# Fitting a minibinder to a YokE-like PH domain

The site on this YokE-like PH domain-containing protein from Clostridium mixes hydrocarbon side chains with polar groups across helices and a connecting loop. A binder must cover the nonpolar patches while accommodating their hydrogen-bonding neighbours, and each polar group it buries must give up water.

Target sequence: MKQRALDIQVEISALNYKVEDEAIAEIQELPTVLGVDEHIKALTSGLIDKKTWLIVCTNKRVLMLDKGIIYGLELIDIPLDRINSISHCKGFLYGKISITDGTTTRTIENVPNITVSFFADAVNKEMEIYKQSKTTPLTQVANTKSAADELIKYKQLLDMGALTQEEFNVKKKELLGL

Starting minibinder, 64 residues: SNTMLLQLAVEYKGKEYPLYVWVDDDDSDDEIIEHAFPSINAIPGISPDEFRAAVREAVRKYRQ

Predicted starting complex, target first:
């Protein structure tokens, strides 16, 4: 796992997030918790039930980690496609993040104001990216079928002289998502 | 030797950047700097020589 640990080191350093000392132990667990194609997009920390948790947004899920001295790692895992909503607010010194998955709402308190909006925005961005990537095989097949039908029509227009090659190339890129 | 994660406070052009570096407890300052080097792009605009000097200073502060 040495290369995985190095990759994670680079990813979390690029976020420019200062982790509270109480959350460093949880970061050390990430190389063994994260999957091979899973990448860290944002970090923050906060209180859930009076305990400090590391909160991680990846390209697949939101993770909440609490490493006890005796009992080991406690992990809450919320896949991006199960998040109904995420909201946040800033307070005087600290903010809050609320995440709803199905019927459960989890509120993370004492989130540093400097990261609260960034983390919430990252989750919303990754939810949208994940939604698009989850539908890509079917959407690409459906879009390819629909795009292929449209391209046939535009190719016919090109052959008839109703379009220029440049106009066809522009539409082709648009239909294929290039 | 035990591997642990350091959080270094690296300063560049008046800003502080938290860099995370896996280290062994017997690593020299030069070894820590080289372990940190893959993260150079976390600090926009920094050159390799500036990065090494900034990380060396952050390591010295950490040891205090």

All structures and outcomes here are computed, with none measured in the laboratory. Each design makes one substitution in the reference, the best binder so far, which stays in place unless bettered.

## V to A at position 21

This variant is predicted to associate less readily than the reference. The binder's V21, on its second strand, only grazes target Q9, yet alanine leaves the binding arrangement uncertain. Valine may chiefly support the strand, a setting that suits its branched shape.

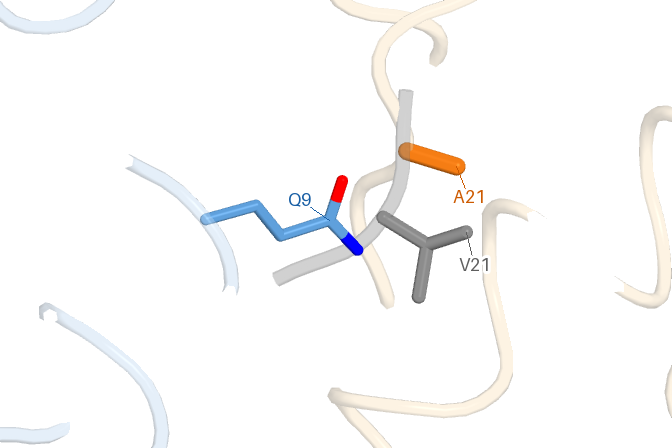
V to A at binder position 21 near target Q9, with old side chains gray, new ones orange and target residues blue throughout the close-ups. Throughout, dashed lines are the polar contacts of just the one model drawn; only those that persist from model to model count as bonds in the text.

## Q to D at position 7

Of the two, the reference is the better predicted binder. Its Q7, on the first strand, hydrogen-bonds to the backbone of target V19 and rests against I24. The variant cannot be placed reliably, perhaps because aspartate is shorter and brings a charge to a partly nonpolar patch.

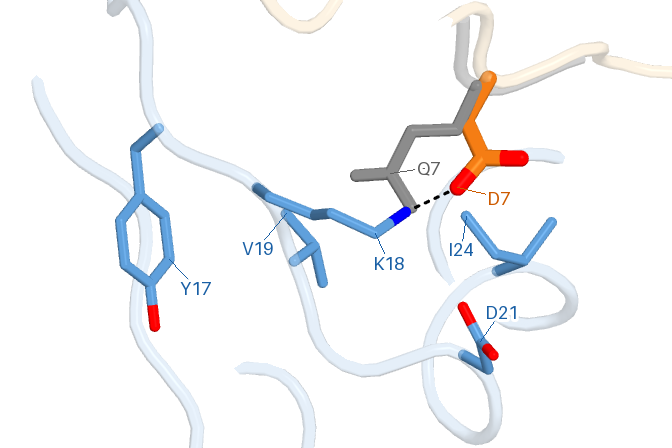
Q to D at binder position 7, with target Y17, K18, V19, D21 and I24.

## H to Y at position 35

This change hurts predicted binding severely. H35, in the binder's first helix, bonds to target Q9 through its backbone, while the tyrosine variant has no dependable placement. Tyrosine has the same backbone groups, so the contact alone does not explain the loss.

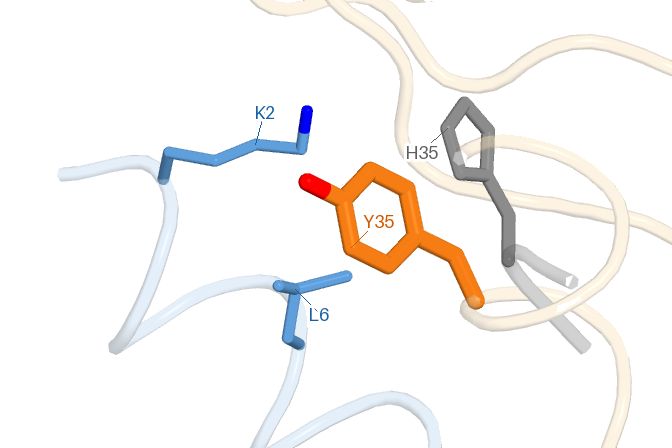
H to Y at binder position 35, with target K2 and L6.

## P to R at position 38

With arginine, the binder is expected to lose affinity. P38, in a binder loop, brushes target V10, whereas arginine lies against L6. That new contact may not repay the loss of proline's ring, which restrains the backbone.

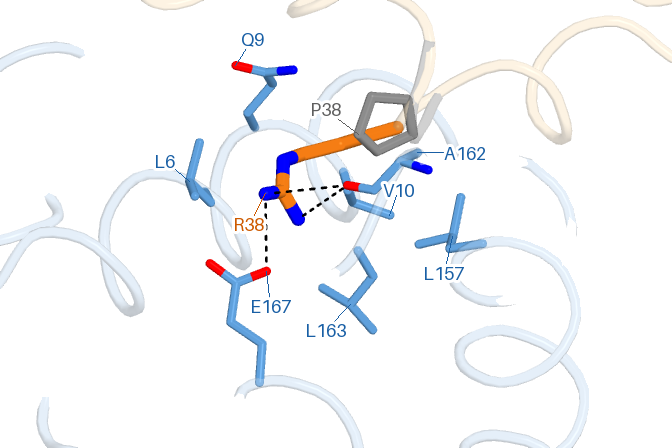
P to R at binder position 38, the old binder overlaid on the new pose, near target L6, Q9 and V10.

## S to E at position 39

Predicted binding drops sharply. The binder's loop residue S39 lightly touches target Q9, V10 and S13, and with glutamate no trustworthy complex emerges. A long, charged side chain probably lacks both room and water against this helix.

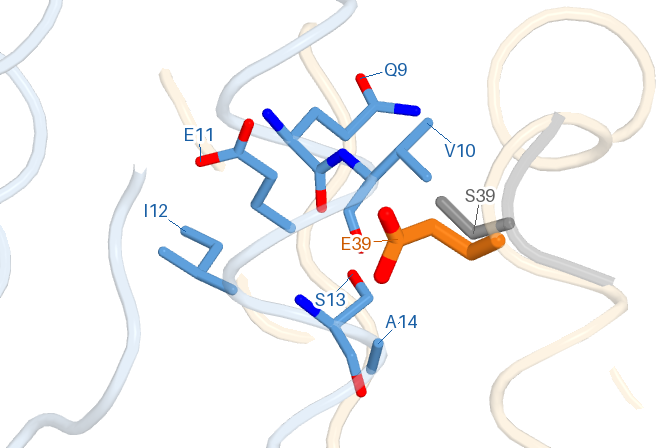
S to E at binder position 39, overlaid on the earlier pose, with target Q9 through A14.

## Y to S at position 20

The modelled complex is much less tight than the reference. Y20, on the binder's second strand, covers target I12 and V19, bonds to the backbones of Y17 and V19, and reaches S13 through its own backbone. Serine keeps a hydroxyl but lacks the ring's reach and nonpolar surface, which may explain why its placement is uncertain.

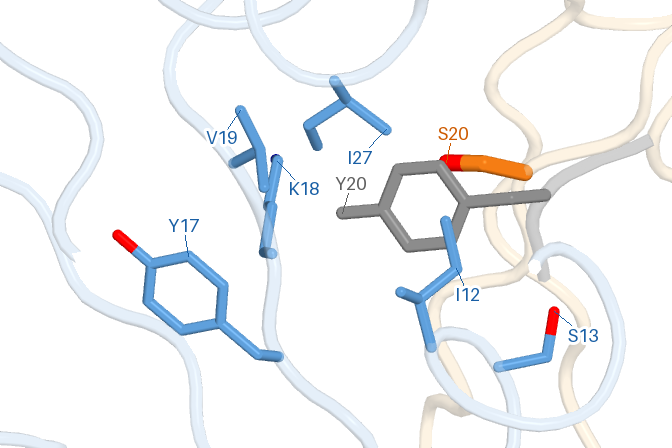
Y to S at binder position 20, overlaid on the earlier pose, with target I12, S13, Y17 and V19.

## L to D at position 5

This variant is computed to associate far less readily. On the binder's first strand, L5 nestles against target I27 and Q28, and its backbone bonds to Q28. Aspartate yields no reliable arrangement, plausibly because a carboxylate is costly to bury beside isoleucine.

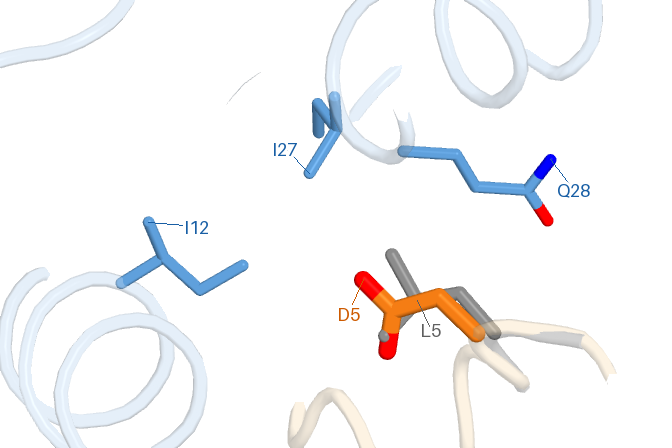
L to D at binder position 5, overlaid on the earlier pose, with target I12, I27 and Q28.

## L to A at position 19

The reference is by far the better predicted binder of the pair. Its second-strand L19 scarcely meets target S13, yet alanine leaves the whole association in doubt. So faint a contact cannot readily explain this, and leucine may instead brace the binder's fold.

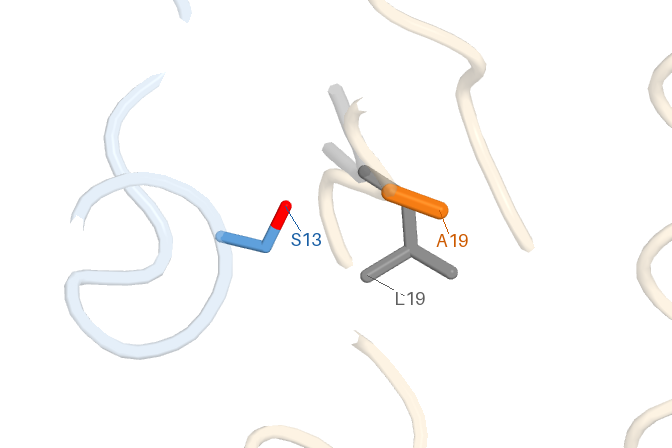
L to A at binder position 19, overlaid on the earlier pose, with target S13.

## Y to F at position 20

This change helps predicted binding, and the design becomes the reference. Phenylalanine still covers target I12 and V19 and keeps the backbone bond to S13, but gives up the bonds to Y17 and V19. Meanwhile, the binder's Q7 exchanges contact with target I24 for K18.

The ring seems to be what counts. A buried hydroxyl must repay the cost of leaving water, and tyrosine's hydrogen bonds may not do so here.

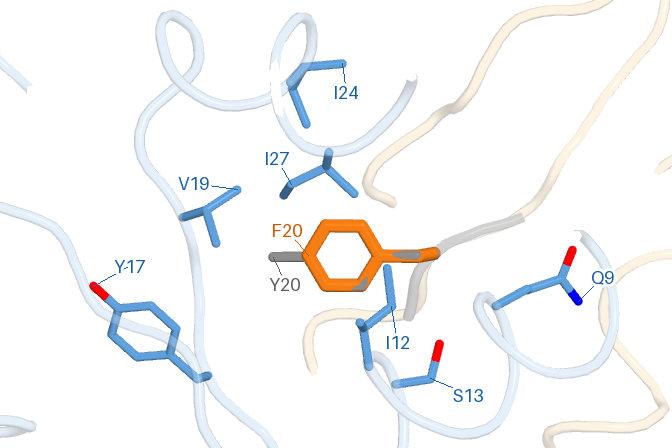
Y to F at binder position 20, with target I12, S13, Y17 and V19.

## A to M at position 42

With methionine, the binder shows a large predicted loss of affinity against the F20 reference. Old and new side chains in this binder loop both contact target S13, so the contacts leave the result unexplained. The space may simply suit a methyl group better than a long chain.

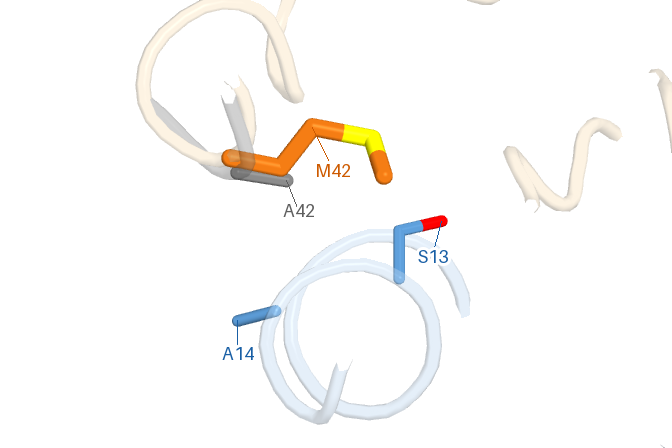
A to M at binder position 42, with target S13 and A14.

## F to N at position 20

Computed binding falls steeply. The binder's F20 shields target I12 and V19, while the small, polar asparagine gives no credible placement. Together with serine, this suggests that polar groups cannot stand in for the ring.

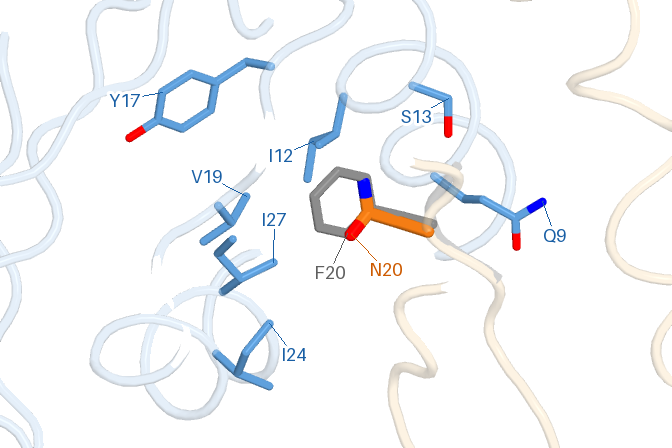
F to N at binder position 20, with target I12, S13, Y17 and V19.

## Q to M at position 7

The complex is predicted to be about as tight as the reference, so Q7 stays. Methionine retains contact with target K18 and replaces the hydrogen bond to V19 with nonpolar contact there. Given the aspartate result, length and neutrality may matter more than that bond.

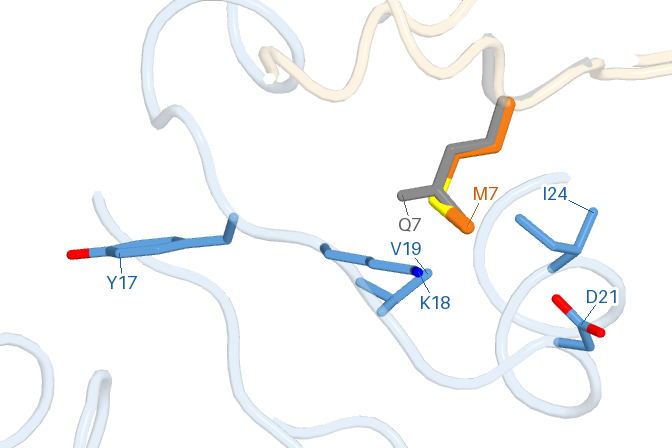
Q to M at binder position 7, with target Y17, K18, V19, D21 and I24.

## A to P at position 42

This variant is expected to associate much less readily. The binder's A42 sits against target S13, whereas proline leaves the docking uncertain. Proline removes a backbone NH and may distort the loop; like methionine, it is also bulkier than alanine.

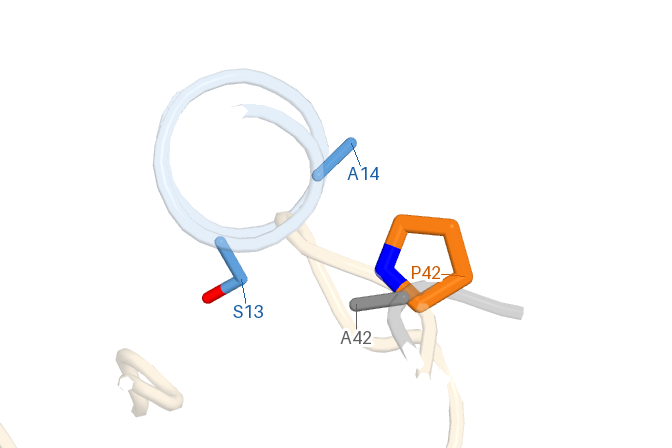
A to P at binder position 42, overlaid on the earlier pose, with target S13 and A14.

## P to V at position 38

Between the two, the predictions strongly favor the reference, whose P38 now rests against target L6. Valine is similarly sized and nonpolar, yet gives no convincing complex. As with arginine, the likely deficit is proline's hold on the loop's shape.

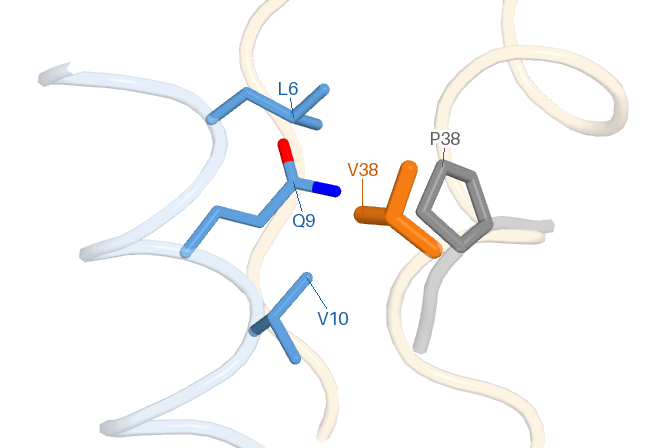
P to V at binder position 38, overlaid on the earlier pose, with target L6, Q9 and V10.

## S to T at position 39

This change improves predicted binding and is retained. Where serine only skims target Q9, V10 and S13, threonine settles against all three, and the binder's L5 and F20 both gain contact with target I24. One added methyl group probably fills a small gap without glutamate's length or charge.

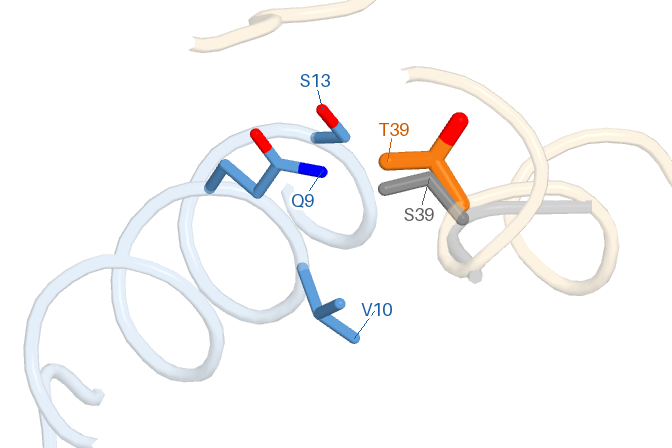
S to T at binder position 39, the old binder overlaid on the new pose, with target Q9, V10 and S13.

## The resulting binder

The best design carries Y to F at position 20 and S to T at position 39. It is predicted to bind far better than the starting binder, with a confidently modelled interface.

Final sequence: SNTMLLQLAVEYKGKEYPLFVWVDDDDSDDEIIEHAFPTINAIPGISPDEFRAAVREAVRKYRQ

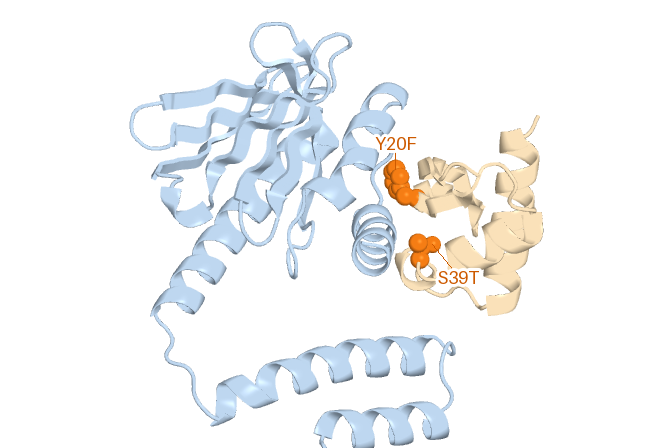
The final complex, with the target pale blue, the binder pale orange and the substituted F20 and T39 side chains as orange spheres.

## What the target asks of a binder

The predictions favor nonpolar cover from the binder's strands: phenylalanine at position 20 over target I12, V19 and I24, and leucine at 5 against I24, I27 and Q28. Position 7 accepts a long, neutral glutamine or methionine beside target K18 and V19. The binder's W22 spans target A5, Q9, Q28 and P31, and its P18 meets N16 through K18, although neither is varied here.

Along the target's first helix, the predictions favor compact binder residues: proline at 38 against L6, threonine at 39 against Q9, V10 and S13, and alanine at 42 against S13. They also favor keeping the binder's L19, V21 and H35, whose contacts understate their apparent importance. They weigh against acidic residues at 5, 7 and 39, small polar residues at 20, extra bulk at 42 and the loss of proline at 38.